Editing a nanobody against a bacterial four-helix bundle protein

Target sequence: MNNDQKSKKFDLEERTLNFAKKIIDLVKILPKNSVNFEHISQIVRSSGSMGANYREANDALGKKDFYMRIKICRKESKETKFWLELILHNNTGLANQIEPLISEASEFIKIFSAILNKVV

Starting nanobody: QVQLVESGGGLVQPGGSLRLSCAASGSDIRFFIMGWYRQAPGEQRESVASMLSSGYTLYADSVKGRFTISRDNAKNTVALQMNSLKPEDTAVYYCHALSASGGGISDYWGQGTQVTVSS

Backbone model:
Amino acid sequence: MNNDQKSKKFDLEERTLNFAKKIIDLVKILPKNSVNFEHISQIVRSSGSMGANYREANDALGKKDFYMRIKICRKESKETKFWLELILHNNTGLANQIEPLISEASEFIKIFSAILNKVV
Amino acid sequence: QVQLVESGGGLVQPGGSLRLSCAASGSDIRFFIMGWYRQAPGEQRESVASMLSSGYTLYADSVKGRFTISRDNAKNTVALQMNSLKPEDTAVYYCHALSASGGGISDYWGQGTQVTVSS
Repeated sequence: MNNDQKSKKFDLEERTLNFAKKIIDLVKILPKNSVNFEHISQIVRSSGSMGANYREANDALGKKDFYMRIKICRKESKETKFWLELILHNNTGLANQIEPLISEASEFIKIFSAILNKVV
Repeated sequence: QVQLVESGGGLVQPGGSLRLSCAASGSDIRFFIMGWYRQAPGEQRESVASMLSSGYTLYADSVKGRFTISRDNAKNTVALQMNSLKPEDTAVYYCHALSASGGGISDYWGQGTQVTVSS
């Protein structure tokens, strides 16, 4: 689908899921060495946890639980950005694939911060 | 680009009800976090209700059980049903939209509608 409705269909559950999928795609093309393997383990966990906790926030038990879940989302987005920067350092030949993911992780940090400031 | 227009404010007796409406134009509000804020004279503006794009709702403790936020996607409107109104609810009520689209965060405010609860 390549129209205005597709560009307006912006759902954080979908966006975080798509991001986690793109992390998996990156993992598939990383060279298999001990440093990359360690970073792969960490980034798969943190990027998946970010999306999972956002889904939990949408079913929160109350305002405190919602706030806690969004804080976790922000923590995981910051951590994912950190792992991506390390992966970029160790795999500069894949910069074209990695840098857009760093940019998206930065956007998630801003988004979750704004939710914490404006919703509660 | 996004414009929000509130309506439905007025004068009501304690214990009464009002329904505020916020008409949005310029973008589809399904993908926004929508909210209602209020500001009494001399007070800071405070959030009273929010609705995430998912439909999940949050309320200030002072209005929980009395106020209900709702959304009509076909009309591109958000509403605040206010029941069991108290004099303390007297304020200007503002519609708010938070967009998380693209490369930034944008928030939009309506001009406000006066609610007065008085004997």

The starting nanobody meets the bundle with all three of its binding loops, the CDRs. CDR1 touches target Lys8, Phe10 and Ile115, while CDR2 covers Asn58, Ala60, Lys63 and Phe66. CDR3 reaches Arg15 and lies along the helix bearing Ile111, Ala114, Ile115 and Lys118. Residues are numbered sequentially along each chain, without an antibody numbering scheme.

Every structure and every effect on binding described here is computed rather than measured. Each candidate carries edits to the baseline, the best nanobody so far, and is compared with it.

1. L98I with G102L comes out behind in the prediction. In CDR3, Leu98 rests on target Ala114 and Ile115, whereas isoleucine contacts Lys118 instead. Leu102 only grazes target Arg15, where glycine had no lasting contact. Branching closer to the backbone may keep Ile98 off the hydrophobic patch.

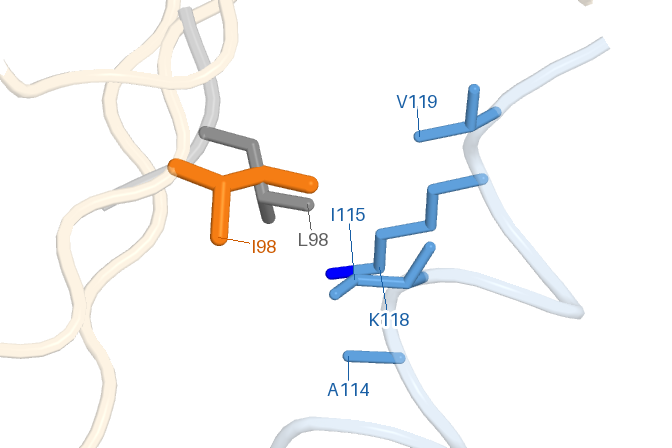
L98I beside target Ala114, Ile115 and Lys118, with the old side chain gray, the new one orange and target residues blue. These views use one predicted model apiece and draw its polar contacts as dashes; the text follows the consensus of the predictions, so the two can differ.

2. L52M with A100V comes out far ahead in the prediction and becomes the baseline. In CDR2, Leu52 contacts target Asn58 and Phe66. The longer, flexible methionine keeps Phe66 and exchanges Asn58 for Tyr54, Ile115 and Val119, plausibly a better fit to this hydrophobic surface. In CDR3, Val100 retains alanine's contact with target Ile111 and its backbone hydrogen bond to Arg15. The edits' separate contributions are unknown.

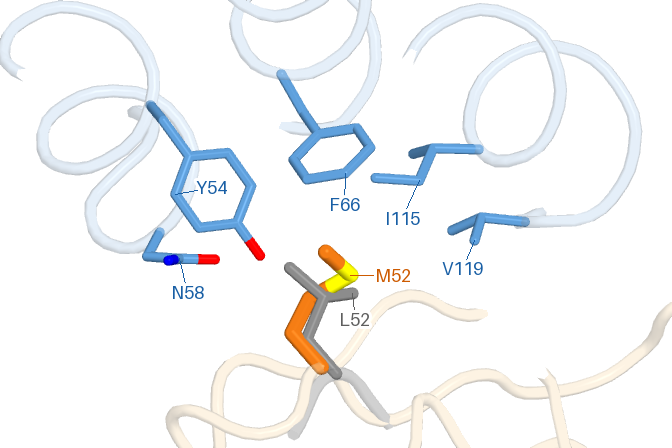
L52M among target Tyr54, Asn58, Phe66, Ile115 and Val119.

3. G102R with I105V is predicted to be advantageous, and both CDR3 edits are carried forward. Position 102 trades a backbone hydrogen bond to target Arg15, present in the current baseline, for packing against Phe10. Val105 keeps target Lys110 and Ile111 but gives up Ala114. Binder Ser101 gains a hydrogen bond to the Phe10 backbone, so the benefit may come from resettling the loop.

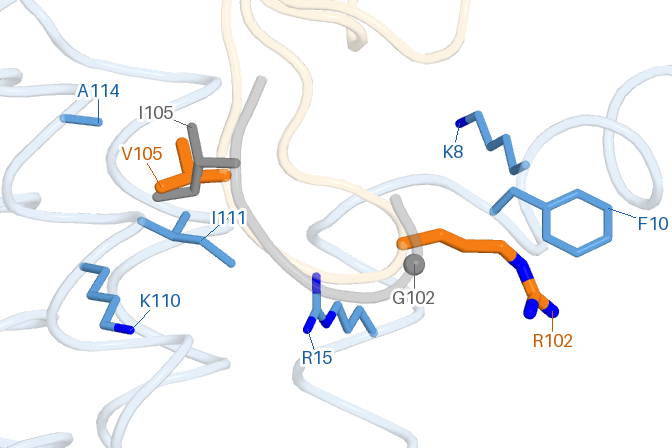
I105V and G102R near target Phe10, Arg15, Lys110, Ile111 and Ala114.

4. S50L with M52Y is predicted to be severely damaging. In the baseline, Ser50 of CDR2 touches target Val119 and hydrogen-bonds to the Val120 backbone, while Met52 contacts Tyr54, Phe66 and Val119. The candidate has no reliable bound arrangement, so its contacts cannot be read. Two bulkier side chains may crowd this area.

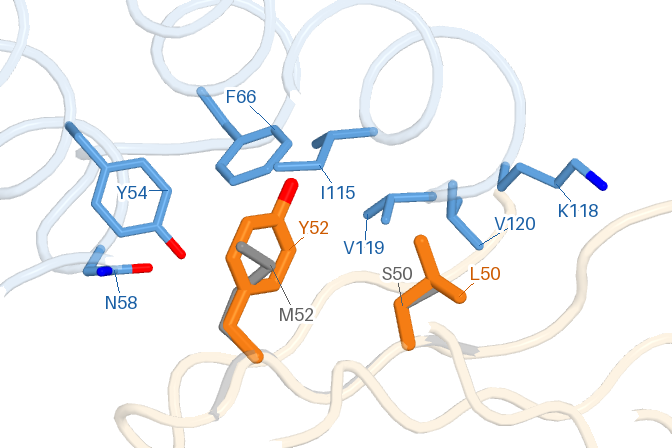
M52Y and S50L, laid onto the baseline's pose, near target Tyr54, Phe66, Val119 and Val120.

5. Y56I with G103L falls far behind in the prediction. Tyr56 of CDR2 spreads across target Asn58, Asp59, Ala60 and Phe66 and hydrogen-bonds to the Ala60 backbone. Isoleucine, with neither ring nor hydroxyl, keeps only Asn58. In CDR3, Leu103 loses glycine's backbone hydrogen bond to target Arg15. Either loss could matter.

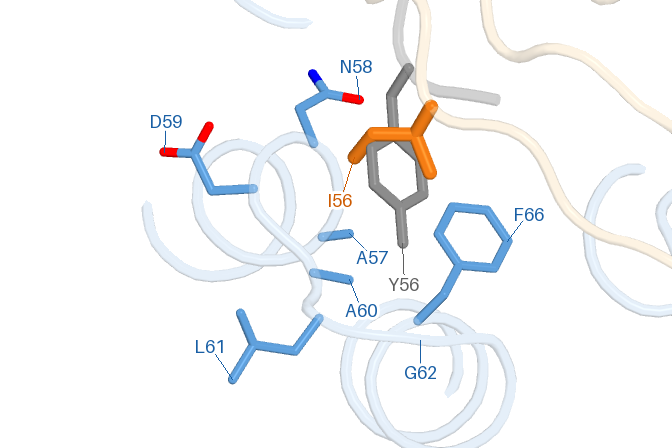
Y56I beside target Asn58, Asp59, Ala60 and Phe66.

6. For F31H with M52Q, the prediction is strongly damaging. His31 in CDR1 preserves phenylalanine's contacts with target Ser7 and Phe10 and adds a hydrogen bond to the Ser7 backbone. Gln52 keeps Phe66, but replaces packing on Tyr54 with a hydrogen bond and loses Val119. Binder Ser50 also loses its hold on Val119 and Val120. The new hydrogen bonds apparently cannot repay the lost packing.

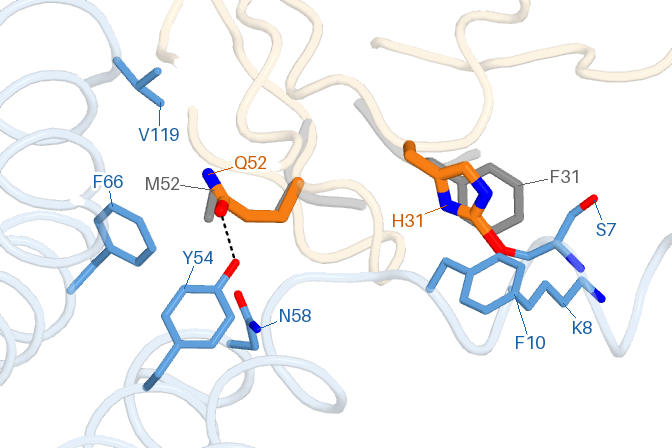
M52Q and F31H with target Ser7, Phe10, Tyr54, Phe66 and Val119.

7. S54N with R102P comes out behind in the prediction. Asn54 in CDR2 keeps serine's contact with target Asn58 and adds a hydrogen bond to its backbone. Pro102 meets target Phe10, as arginine does. However, binder Val100 loses target Leu12, and Ser101 loses Asp11 and its hydrogen bond to Phe10. Proline's constrained backbone may disturb its neighbors.

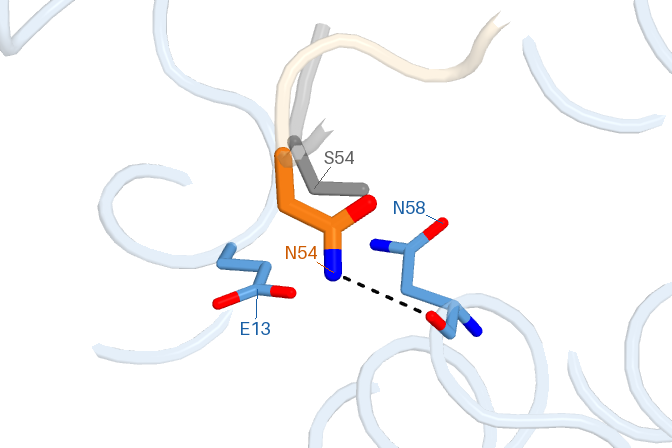
S54N near target Glu13 and Asn58.

8. S50W with Y56W is predicted to be highly damaging. Trp50 keeps target Val119 and contacts Lys118, its backbone hydrogen bond partner in place of Val120. Trp56 reproduces tyrosine's contacts except for Asp59. Elsewhere, binder Leu58 leaves target Phe66, and framework Asp61 loses its salt bridge to Lys63. The two large rings may displace the surrounding residues.

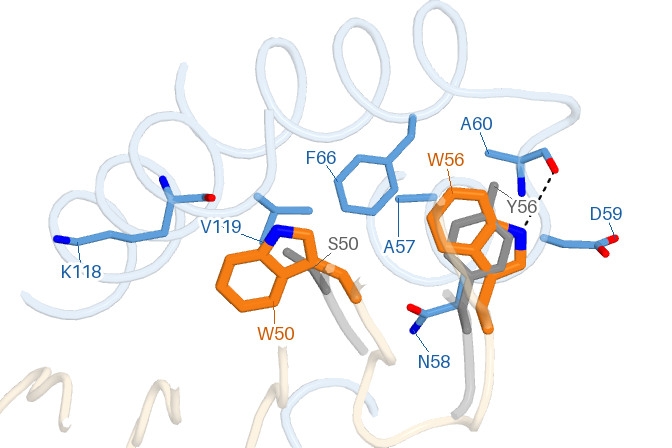
Y56W and S50W with target Asn58, Asp59, Ala60, Phe66, Lys118 and Val119.

9. R30Y with S50M lands far behind in the prediction. In CDR1, Arg30 hydrogen-bonds to target Ser7, which tyrosine merely brushes. Met50 contacts target Phe66 and Lys118 instead of Val119 and Val120, and framework Tyr37 loses its hydrogen bond to the Lys118 backbone. Leucine, tryptophan and methionine at 50 all accompany large setbacks, suggesting a preference for a small polar residue, though none is tested alone.

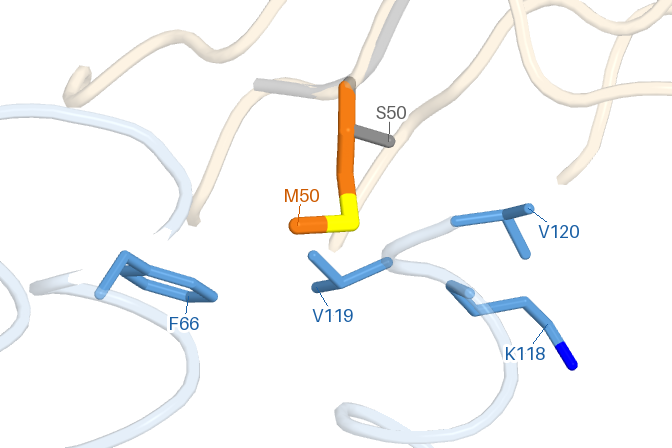
S50M near target Phe66, Lys118, Val119 and Val120.

10. The prediction for L98F with R102S is very damaging. Phe98 keeps leucine's contacts with target Ala114 and Ile115 and adds Lys118. Ser102 gives up target Phe10 and only skims Arg15. Binder Val100 again loses Leu12, and Ser101 its hydrogen bond to Phe10. The larger ring may shift CDR3, although the serine could also be responsible.

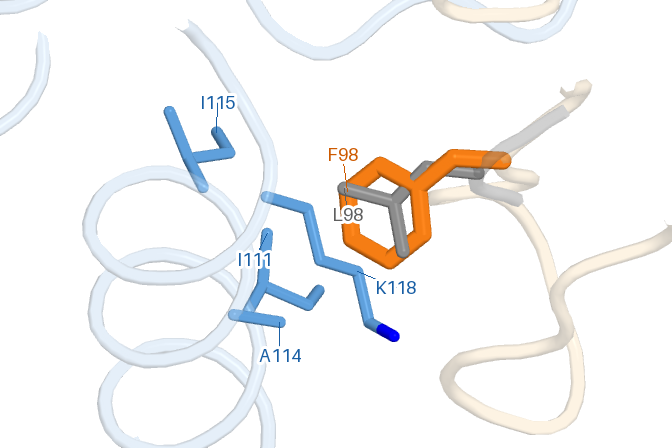
L98F beside target Ile111, Ala114, Ile115 and Lys118.

11. F31Y with S53F comes out behind in the prediction. Phe31 contacts target Ser7 and Phe10; tyrosine packs along Lys8, Lys9 and Phe10 and hydrogen-bonds to the backbone of Lys6, Ser7 and Lys8. In CDR2, position 53 goes from grazing target Asp11 and Tyr54 to resting on Phe10. Meanwhile, binder Leu98 loses target Ile115 and Val100 loses Leu12, which may outweigh these gains.

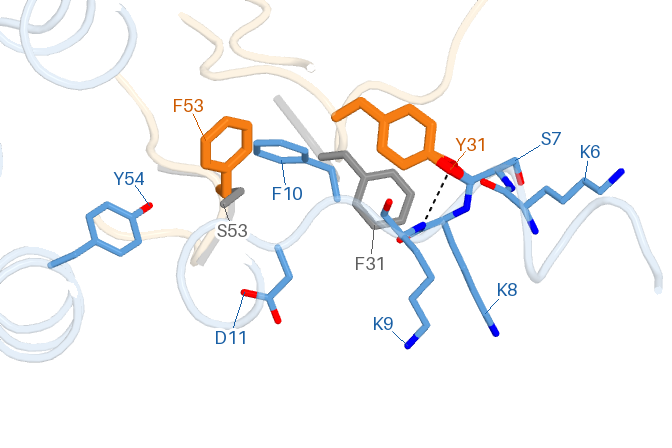
F31Y and S53F with target residues Lys6 through Asp11 and Tyr54.

12. R102Q with G104S comes out ahead in the prediction and becomes the baseline. Gln102 leaves target Phe10 and just reaches Arg15, while Ser104, like glycine, only brushes Glu107. Binder Val105 gains a backbone hydrogen bond to Glu107, and Arg30 loses its bond to Ser7. The edited residues' contacts explain little. Removing a positive charge near Arg15 or steadying the loop may help, though serine at 102 also removes that charge and appears in a losing pair.

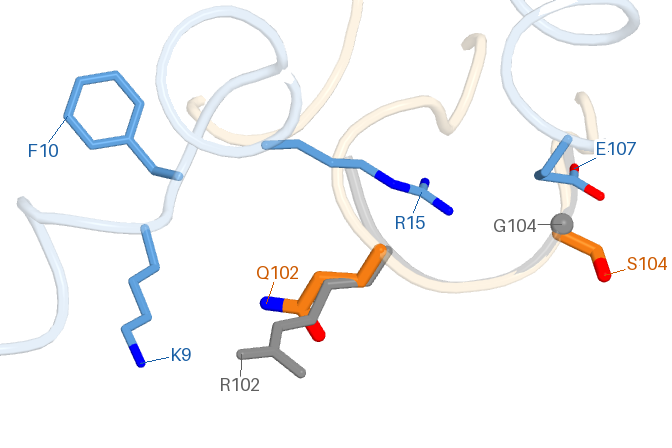
R102Q and G104S near target Phe10, Arg15 and Glu107.

13. M52N with V100I is predicted to be severely damaging. Baseline Met52 lies against target Tyr54 and Phe66, while Val100 contacts Leu12 and Ile111 and hydrogen-bonds through its backbone to Arg15. No trustworthy pose emerges for the candidate. Asparagine may be too short and polar for the aromatic patch, or isoleucine too large for its place.

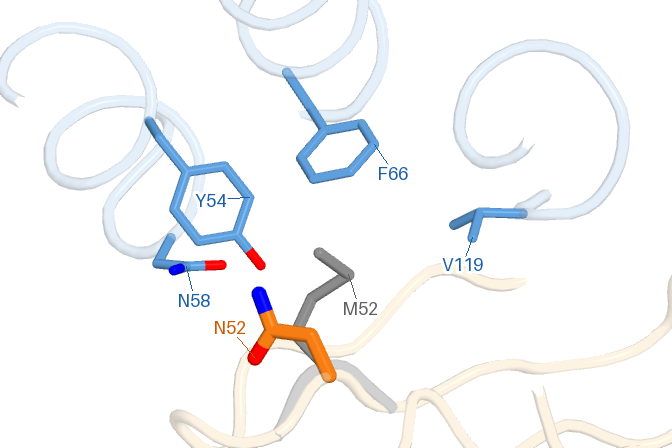
M52N, laid onto the baseline's pose, near target Tyr54, Asn58, Phe66 and Val119.

14. L58W with S104N also finishes far behind in the prediction. Leu58 of CDR2 sits against target Lys63 and Phe66, whereas Ser104 has only a glancing contact with Glu107. The candidate cannot be placed with confidence, so crowding by tryptophan is only a possible explanation.

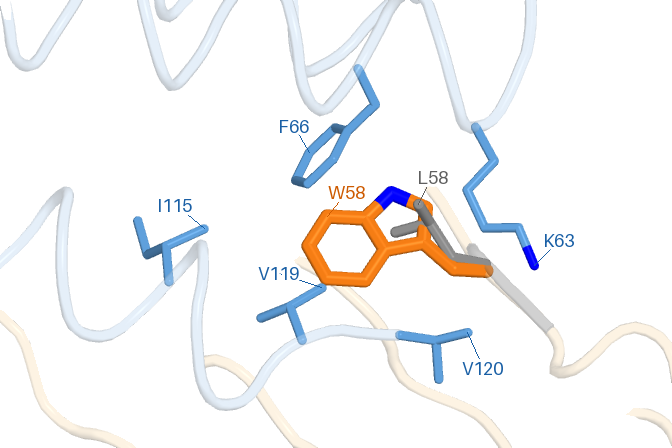
L58W, laid onto the baseline's pose, near target Lys63, Phe66 and Val119.

15. S101L with V105A is predicted to be damaging. Leu101 keeps target Asp11 but, lacking serine's hydroxyl, loses the hydrogen bond to the Phe10 backbone. Ala105 retains target Ile111 while losing Lys110 and the backbone hydrogen bond to Glu107. CDR3 appears to be loosened at two points.

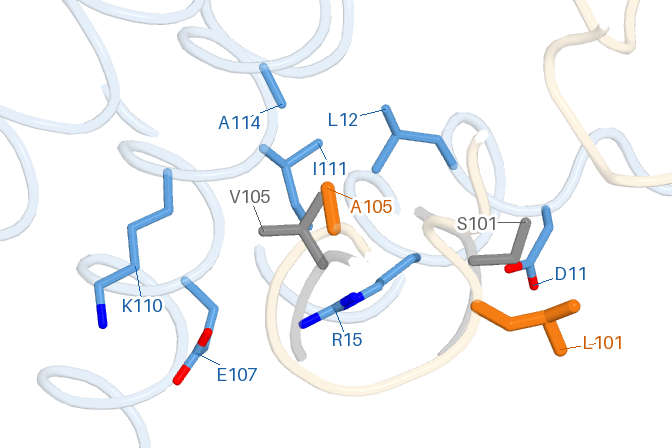
S101L and V105A with target Asp11, Glu107, Lys110 and Ile111.

16. Y56S with S104G comes out far behind in the prediction. Ser56 touches target Asn58 and hydrogen-bonds to its backbone, but loses tyrosine's contacts with Asp59, Ala60 and Phe66. Binder Ser50 also lets go of Val119 and Val120. Gly104 grazes target Glu107 much as serine does. The missing ring is a plausible cause, although the reversal at 104 may contribute.

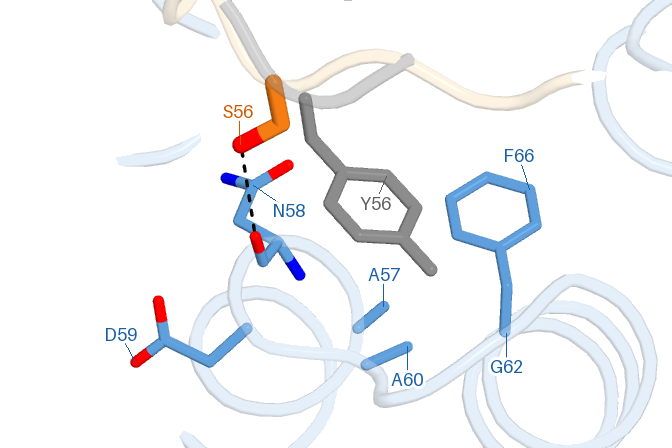
Y56S beside target Asn58, Asp59, Ala60 and Phe66.

The best design overall is candidate 12, which carries L52M, A100V, G102Q, G104S and I105V. It comes out far ahead of the starting nanobody in the prediction, with a confidently modelled interface.

Final nanobody: QVQLVESGGGLVQPGGSLRLSCAASGSDIRFFIMGWYRQAPGEQRESVASMMSSGYTLYADSVKGRFTISRDNAKNTVALQMNSLKPEDTAVYYCHALSVSQGSVSDYWGQGTQVTVSS

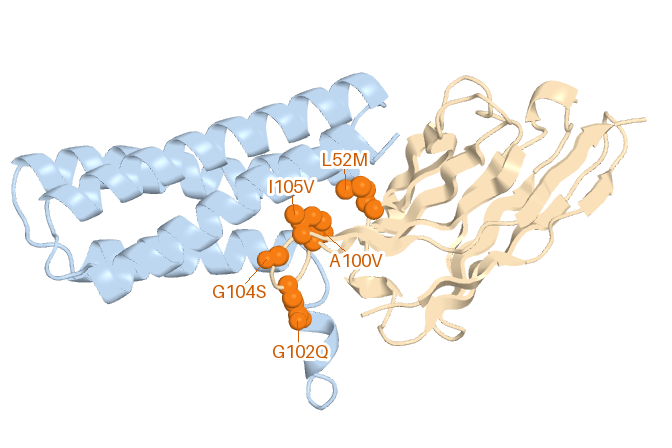
The final complex, with the target pale blue, the binder pale orange and side chains that differ from the start shown as orange spheres.

Because all edits come in pairs, this target's preferences at single positions remain inferences. In CDR2, the predictions favor covering target Phe66 with flexible, hydrophobic Met52, aromatic Tyr56 and medium-sized Leu58. Met52 also meets target Tyr54, and Tyr56 hydrogen-bonds to the Ala60 backbone. Small, polar Ser50 suits the target's terminal Val119 and Val120.

In CDR3, the predictions favor modest aliphatic side chains: Leu98 against target Ala114 and Ile115, Val100 against Leu12 and Ile111, and Val105 against Lys110 and Ile111. Between the valines, they favor Ser101 bonded to the Phe10 backbone, neutral Gln102, Gly103 bonded to Arg15, and small Ser104. Binder Phe31 rests on target Phe10, and Asp61 and Asp107 form salt bridges with target Lys63 and Lys118.

The predictions argue against bulk at binder positions 50, 58 and 98, polar replacements at 52, loss of the ring at 56, and new contacts gained at the expense of existing hydrophobic packing.